User: The target is the tRNA threonylcarbamoyladenosine biosynthesis protein TsaE from the Parcubacteria group.

Target sequence: MVIDSSGTLDTSRTAHDLAKTIIEKPLKNRAVVVALEGELGAGKTTFVQAFAKTLGVQETLTSPTFVILKHYTLHATRYANLVHIDAYRLKDHIELEKLGIKNLVANPCNIILIEWADRVREILPEDTIYIQMDHIDEKTRKISINQL

Starting minibinder: MKARFEILGNTGLNIYARPDDDEEYVKFTLARRIEEDDGDIVIHATVQNESVDDDEQELLEEALREFAKKYNVYMIVKLPNGQALGVFPDR

A model of the two together, with the target as the first chain:
Amino acid sequence: MVIDSSGTLDTSRTAHDLAKTIIEKPLKNRAVVVALEGELGAGKTTFVQAFAKTLGVQETLTSPTFVILKHYTLHATRYANLVHIDAYRLKDHIELEKLGIKNLVANPCNIILIEWADRVREILPEDTIYIQMDHIDEKTRKISINQL
Amino acid sequence: MKARFEILGNTGLNIYARPDDDEEYVKFTLARRIEEDDGDIVIHATVQNESVDDDEQELLEEALREFAKKYNVYMIVKLPNGQALGVFPDR
């Protein structure tokens, strides 16, 4: 199913609404995977921070580019963990497998947020939520949500 | 940033790290377990320090990147605040 939210939407509101939708649904057999794609300056940082804040993460999330994975405990939802991954520097999905991604995906209590997911598409579940963010102008972002 | 590593048998690792403009090292005490995965080494570690603040975590992340590269290892590192870090040997 494809959800296209094109136009000038508040990035923080979009992230908040998605996070609320995820935590209000029954747990599945595996983790919820959110793949965040888009160019620099398209609002990815704002999205990530609002998404995590809605889940109850108190820390300011920064991209884990050099340390490719950060794992945050969640307390106020039926999900136990937010896993934030930046695949920018990864060669391929095999490197992420060494860090236990298959076990993380298999755990229904995880929400996994992956930046630069192109590098690791081969390990993403078919029900991955793809979020494409495009810069239109100084104040305007286009956010497209594509769930298969 | 400057880092020094002290490998303590099979289960311990001390990391000393400092910014370039500071002469004092911050010490991180880690308990570790080694896993082999198809010819690669994966280190599972837990930081034993009572707490790690934001500045200290930044130092630790840089030191872990250097350690992983130097020893060609993957690392999964648990922090006192419940976070975990995944580190790969950067090439």
């Amino acid at each position: 199913m494809v959800i296209d939210s094109s136009g000038t939407l508040d990035t923080s509101r979009t992230a908040h609404d998605l996070a609320k939708t995820i935590i209000e649904k029954p747990l599945k057999n595996r983790a919820v995977v959110v793949a965040l794609e888009g160019e620099l300056g398209a609002g990815k940082t704002t999205f990530v921070q609002a998404f995590a804040k809605t889940l109850g993460v108190q820390e300011t999330l920064t991209s884990p580019t050099f340390v490719i994975l950060k794992h945050y405990t969640l307390h106020a939802t039926r999900y136990a963990n937010l896993v934030h991954i930046d695949a920018y520097r990864l060669k391929d999905h095999i490197e992420l497998e060494k860090l236990g991604i298959k076990n993380l995906v298999a755990n229904p209590c995880n929400i996994i947020l992956i930046e630069w997911a192109d590098r690791v598409r081969e390990i993403l579940p078919e029900d991955t939520i793809y979020i494409q963010m495009d810069h239109i102008d100084e104040k305007t972002r286009k956010i497209s949500i594509n769930q298969l | 940033m400057k880092a020094r590593f002290e490998i303590l048998g099979n289960t311990g690792l001390n990391i000393y790290a400092r910014p370039d403009d500071d002469e004092e090292y911050v010490k991180f005490t880690l308990a570790r377990r080694i896993e082999e995965d198809d010819g690669d080494i994966v280190i599972h570690a837990t930081v034993q320090n009572e707490s790690v603040d934001d500045d200290e975590q930044e130092l630790l992340e840089e030191a872990l990147r250097e350690f992983a590269k130097k020893y060609n290892v993957y690392m999964i590192v648990k922090l006192p605040n419940g976070q975990a870090l995944g580190v790969f040997p950067d090439r």

Reply: The structures here are computed, so every effect on binding is a prediction rather than a measurement.

User: The first step is A84L, in binder strand 6. The alanine rests against target H71, and their backbones share a hydrogen bond. What does leucine do?

Reply: It is expected to make little difference, so the starting design remains the parent, the best design so far. L84 keeps the same contacts with H71, and its extra bulk apparently adds nothing useful.

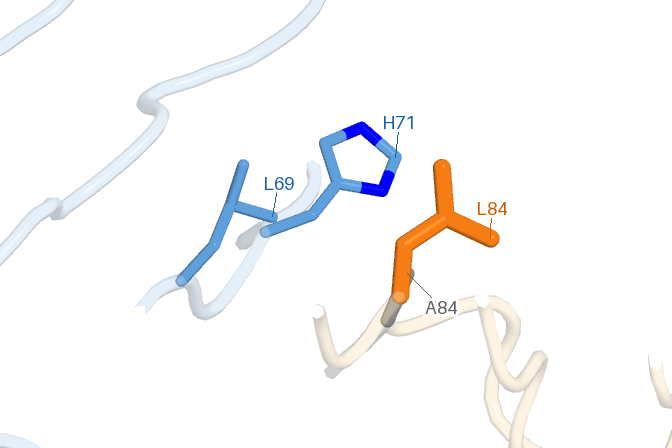
A84L beside target L69 and H71, with the old side chain gray, the new one orange and target residues blue. In every panel, a dashed line is a polar contact in that particular model; only those that persist from model to model count as bonds in the text.

User: What about G86L, along the same strand? The glycine has a backbone hydrogen bond with target L69.

Reply: This swap is expected to hurt and is dropped. The variant cannot be placed reliably on the target, so its contacts are unknown. Possibly a large side chain has no room where the backbones pair.

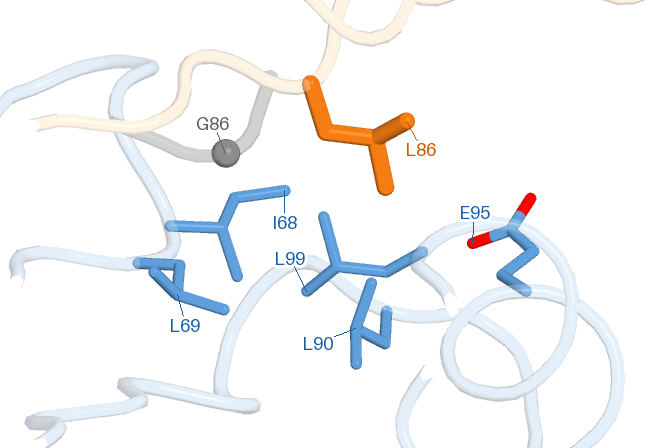
G86L with target I68, L69, L90, E95 and L99.

User: F88, in a binder loop, lies against target I68, R89, L90 and E95. How does F88H fare?

Reply: It is expected to hurt badly, and the parent stays. No trustworthy bound arrangement emerges. A plausible reason is that the polar histidine ring is a poor partner for the greasy side chains of I68 and L90.

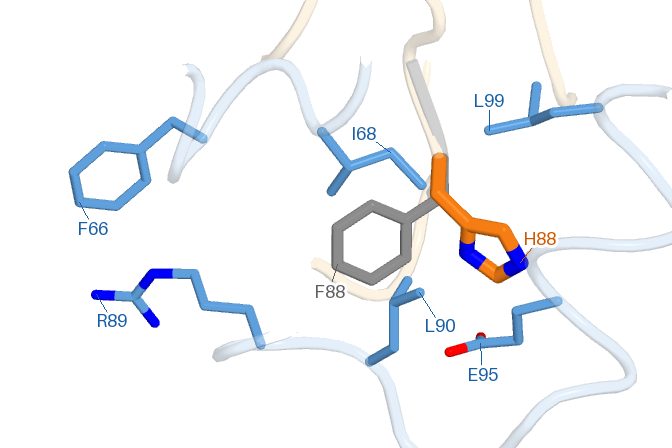
F88H laid onto the parent's pose, with target F66, I68, R89, L90, E95 and L99.

User: At the binder's tail, R91 forms a salt bridge with target E95 but also sits near the positive target K91. What happens with R91Q?

Reply: Binding is expected to stay about level, so the arginine remains. Glutamine makes no lasting contact with the target. Losing an attraction and a repulsion together may roughly cancel out.

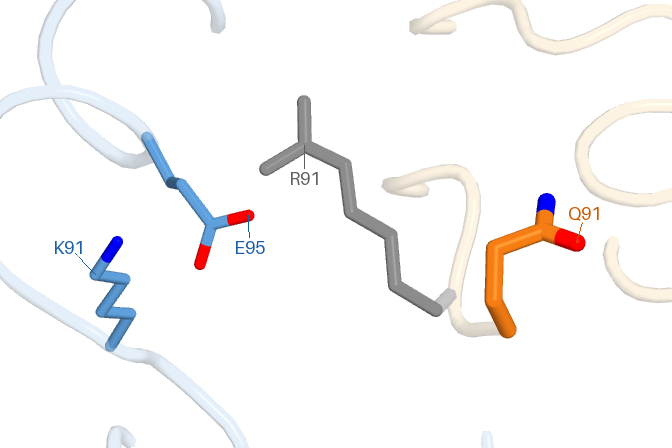
R91Q near target K91 and E95.

User: In binder helix 1, R65 touches target F66. What does R65Y do?

Reply: It is expected to help greatly, and this variant becomes the parent. Y65 still meets F66, and it also lies against target R89 and hydrogen-bonds to it. Tyrosine probably suits this spot because its ring can nestle against both an aromatic ring and arginine's flat charged group, without bringing a positive charge of its own.

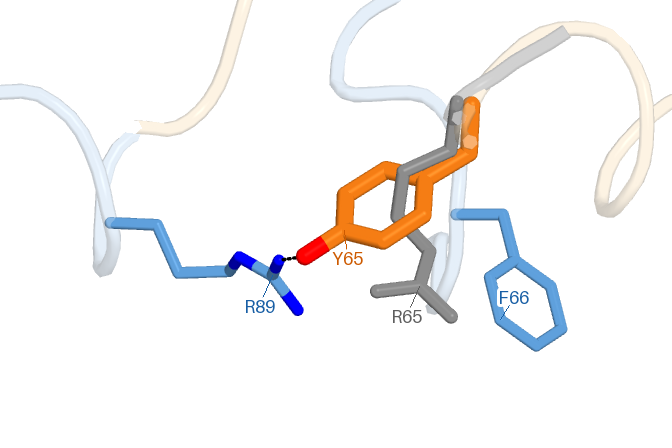
R65Y with target F66 and R89.

User: Binder loop residue D90 makes a salt bridge with that same R89. How about D90N?

Reply: No real change is expected, and the swap is left behind. N90 hydrogen-bonds to R89 in place of the salt bridge, while binder Y65 loses its hydrogen bond to R89. The exact set of polar links to this arginine seems to matter little.

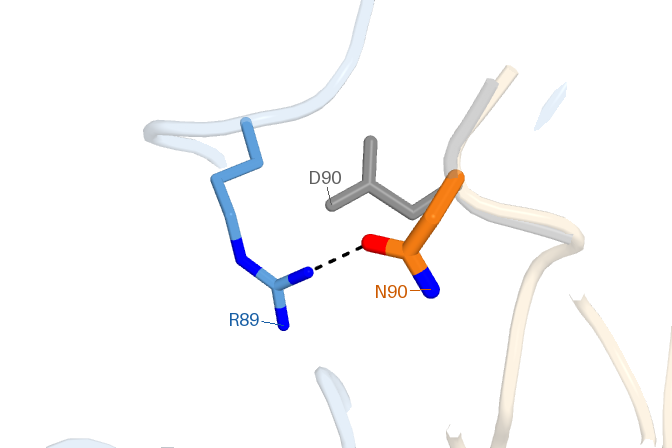
D90N beside target R89.

User: Next is F88V. The binder's phenylalanine contacts target I68, R89, L90 and E95. What comes of a valine there?

Reply: Valine is expected to help, and it joins Y65 in the parent. V88 touches I68, L90 and now target L99, leaving R89 and E95. A compact, branched hydrophobic group probably fits this nonpolar patch better than a ring. The gain comes even though R89 loses its hydrogen bond with binder Y65 and its salt bridge with binder D90 in this model.

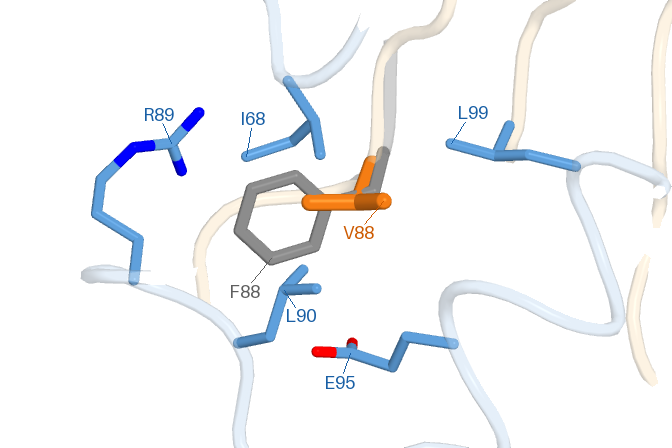
F88V among target I68, R89, L90, E95 and L99.

User: This step pairs D22E with Q83N. D22, in a binder loop, has no stable target contact, while Q83 in strand 6 hydrogen-bonds to target E59 and leans on target Y72. What is the result?

Reply: Together they are expected to help, and both are carried forward. N83 keeps those contacts, touches target H71 and hydrogen-bonds to the backbone of target T73. The backbone of binder G82 also gains a hydrogen bond to T73. E22 still makes no consistent contact, so the shorter amide at 83 is the likelier cause, though neither swap is tested alone.

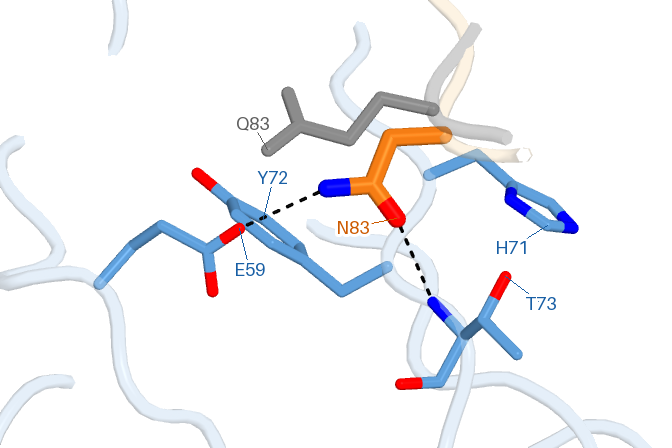
Q83N with target E59, H71, Y72 and T73.

User: What about Y65S together with A84I? Binder Y65 lies against target F66 and R89, and binder A84 touches target H71 and pairs with its backbone.

Reply: The pair is expected to hurt, so the parent stands. S65 reaches F66 but not R89, I84 keeps the alanine's contacts, and binder G82 loses its hydrogen bond to target T73. Removing the tyrosine ring is a plausible cause, but isoleucine may contribute.

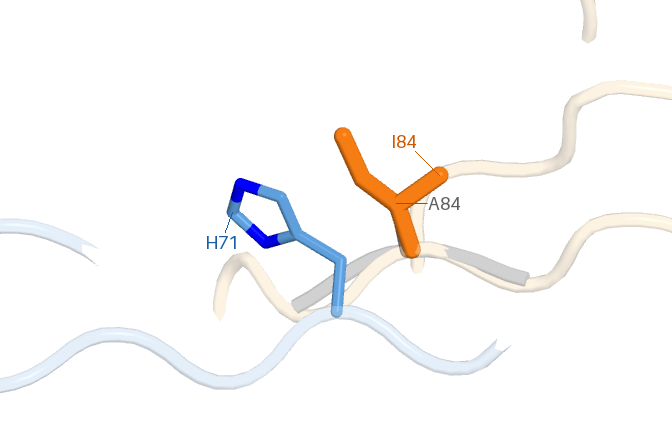
A84I beside target H71.

User: Binder N83 hydrogen-bonds to target E59 and the T73 backbone, and touches target H71 and Y72. How does N83I compare?

Reply: Isoleucine is expected to hurt, and asparagine stays. I83 rests against E59 and Y72, but the hydrogen bonds and the H71 contact are gone. This suggests that the site favors a polar side chain able to form hydrogen bonds.

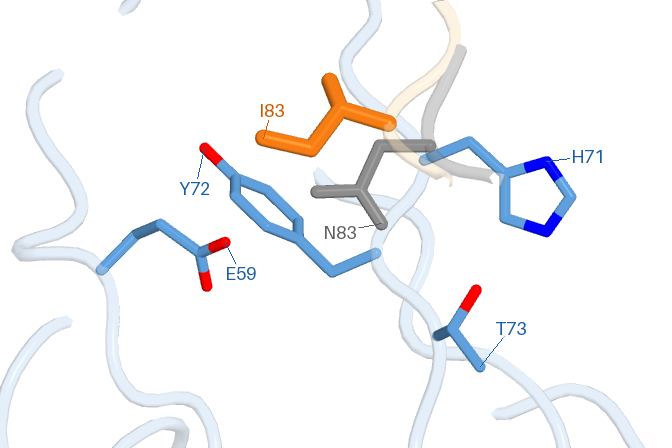
N83I with target E59, H71, Y72 and T73.

User: In binder strand 3, D37 meets target K98 through close contact, a backbone hydrogen bond and a salt bridge. What does D37Q do?

Reply: The expected effect is roughly neutral, so D37 is retained. Glutamine gives up the salt bridge and preserves the rest, which suggests that this particular charge is dispensable.

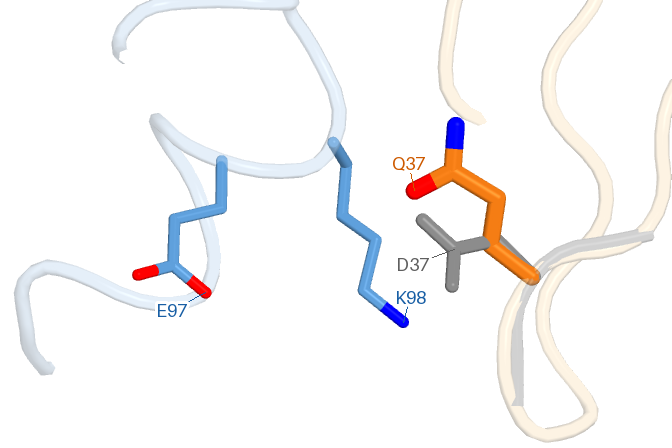
D37Q near target E97 and K98.

User: E62, in binder helix 1, sits against target F66. What if E62R reverses its charge?

Reply: That is expected neither to help nor to hurt, and the parent is unchanged. R62 also touches F66. The contact probably relies on the hydrocarbon stretch that both side chains offer.

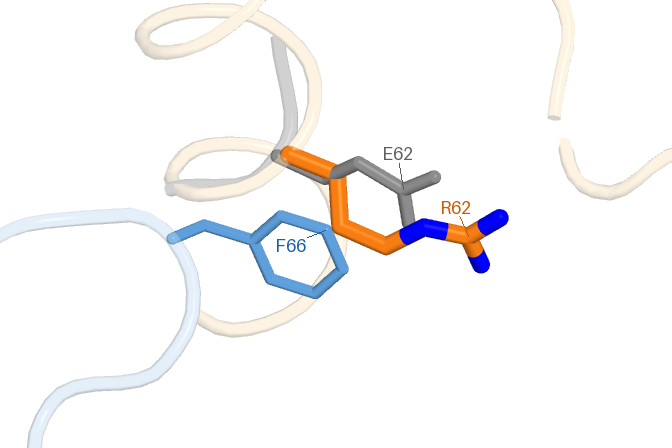
E62R beside target F66.

User: Binder V88 contacts target I68, L90 and L99. What happens with V88G?

Reply: Glycine is expected to hurt severely, so valine is kept. The binder adopts a different pose, in which G88 only grazes target R89. With no side chain to cover the nonpolar patch, it likely loses an anchor, and a more flexible loop may add to the cost.

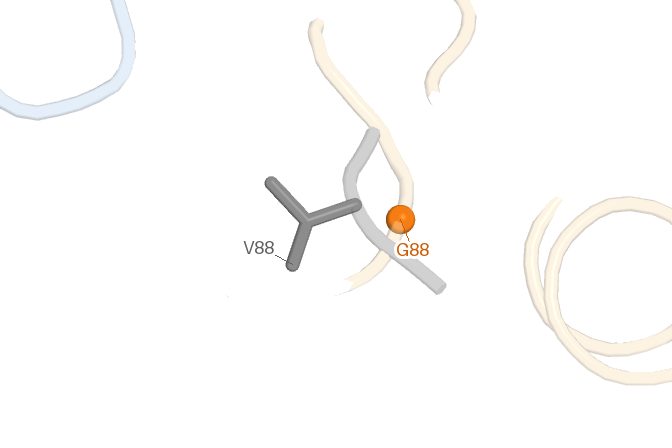
V88G with the parent laid onto the new pose, where no target residue is near enough to be drawn.

User: Now D40E comes with V88M. D40, in binder strand 4, touches target K98 and forms a salt bridge with it, while V88 sits on target I68, L90 and L99. How do they fare?

Reply: This combination is expected to hurt, and neither swap is adopted. E40 still touches K98 but loses the salt bridge. M88 keeps I68 and L90 and trades L99 for target R89 and E95, the same pattern that phenylalanine shows. A poorer fit at 88, the missing salt bridge or both could be responsible.

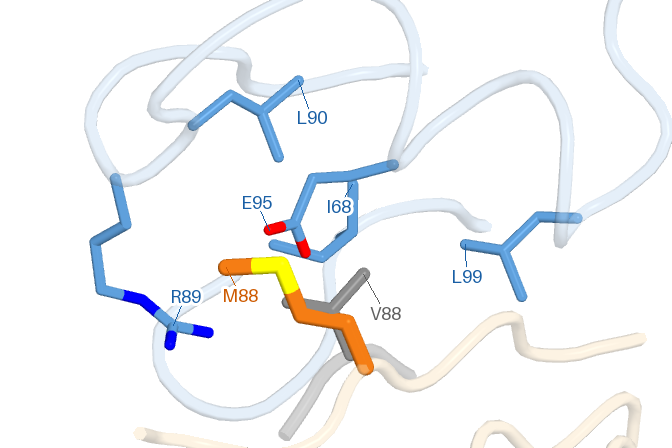
V88M among target I68, R89, L90, E95 and L99.

User: D38, in a binder loop, only brushes target K98. What about D38I?

Reply: Little change is expected, and the parent holds. Isoleucine makes the same glancing contact, so the position is probably too peripheral for its chemistry to count for much.

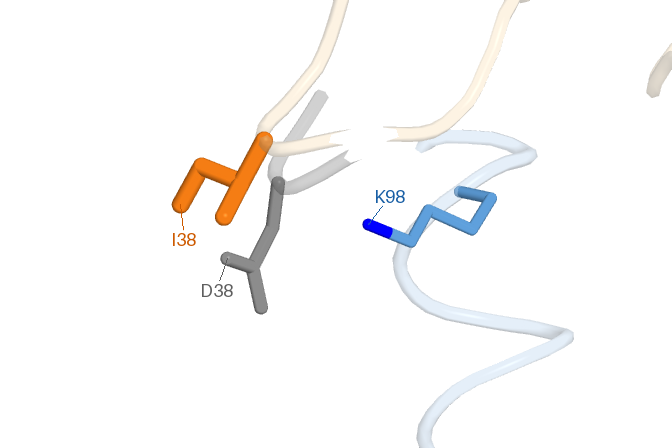
D38I near target K98.

User: Binder A84 lies against target H71, with a hydrogen bond between their backbones. What does A84S do?

Reply: Serine is expected to leave binding much as it is, so alanine stays. The contacts with H71 persist, as they do with leucine and isoleucine. This position appears to work mainly through its backbone.

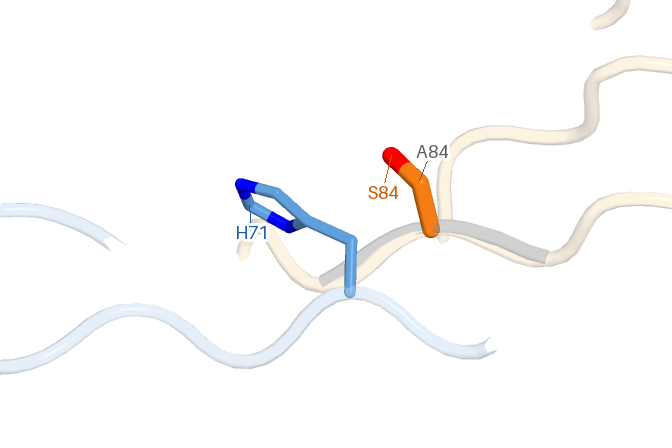
A84S beside target H71.

User: And E62W, where the binder's glutamate touches target F66?

Reply: No clear gain or loss is expected, and the swap is not kept. W62 rests on F66, and binder M1 now reaches that ring too. The contacts do not explain why the added packing brings no benefit.

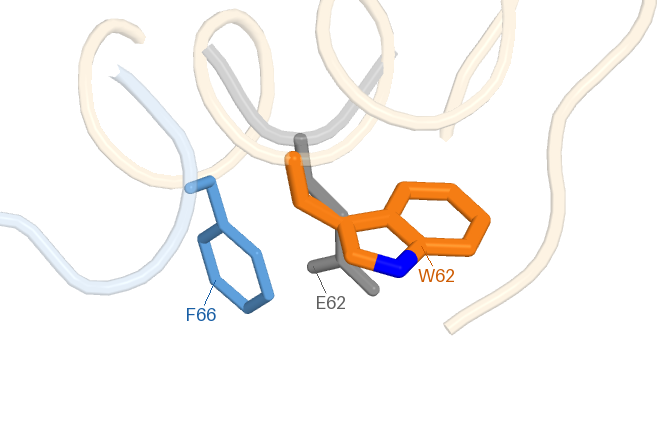
E62W beside target F66.

User: Which design is best overall?

Reply: It is the parent carrying D22E, R65Y, Q83N and F88V. It is predicted to bind far better than the starting design, and its interface is modelled with confidence.

Final sequence: MKARFEILGNTGLNIYARPDDEEEYVKFTLARRIEEDDGDIVIHATVQNESVDDDEQELLEEALYEFAKKYNVYMIVKLPNGNALGVVPDR

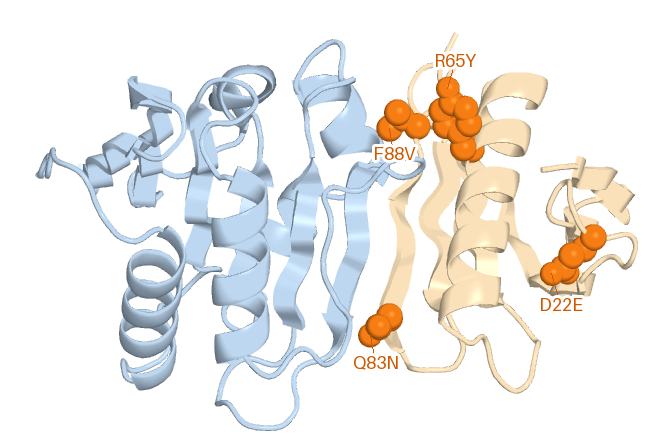
The whole final complex, with the target pale blue, the binder pale orange and side chains that differ from the start as orange spheres.

User: What does this target want from a binder?

Reply: The predictions favor a binder strand that pairs with the target's strand, through the backbones of binder A84 and G86 against target H71, I68 and L69. Position 84 tolerates leucine or serine, while 86 does better as glycine than as leucine.

Around that pairing, they favor a compact hydrophobic valine at binder 88 for target I68, L90 and L99, a tyrosine at binder 65 for target F66 and R89, and a short hydrogen-bonding amide at binder 83 for target E59 and T73. Binder D37 and D40 form salt bridges with target K98, though the charge at 37 seems optional. Binder E61, Y74, I76, L85 and V87 also line the modelled interface, but their preferences are untested. The swaps tried at binder 38, 62, 90 and 91 make little difference.

The predictions argue most strongly against histidine or glycine at 88, and also against bulk at 86 and a nonpolar replacement for the amide at 83. Serine at 65 and methionine at 88 look unfavorable too, though each appears only alongside another swap.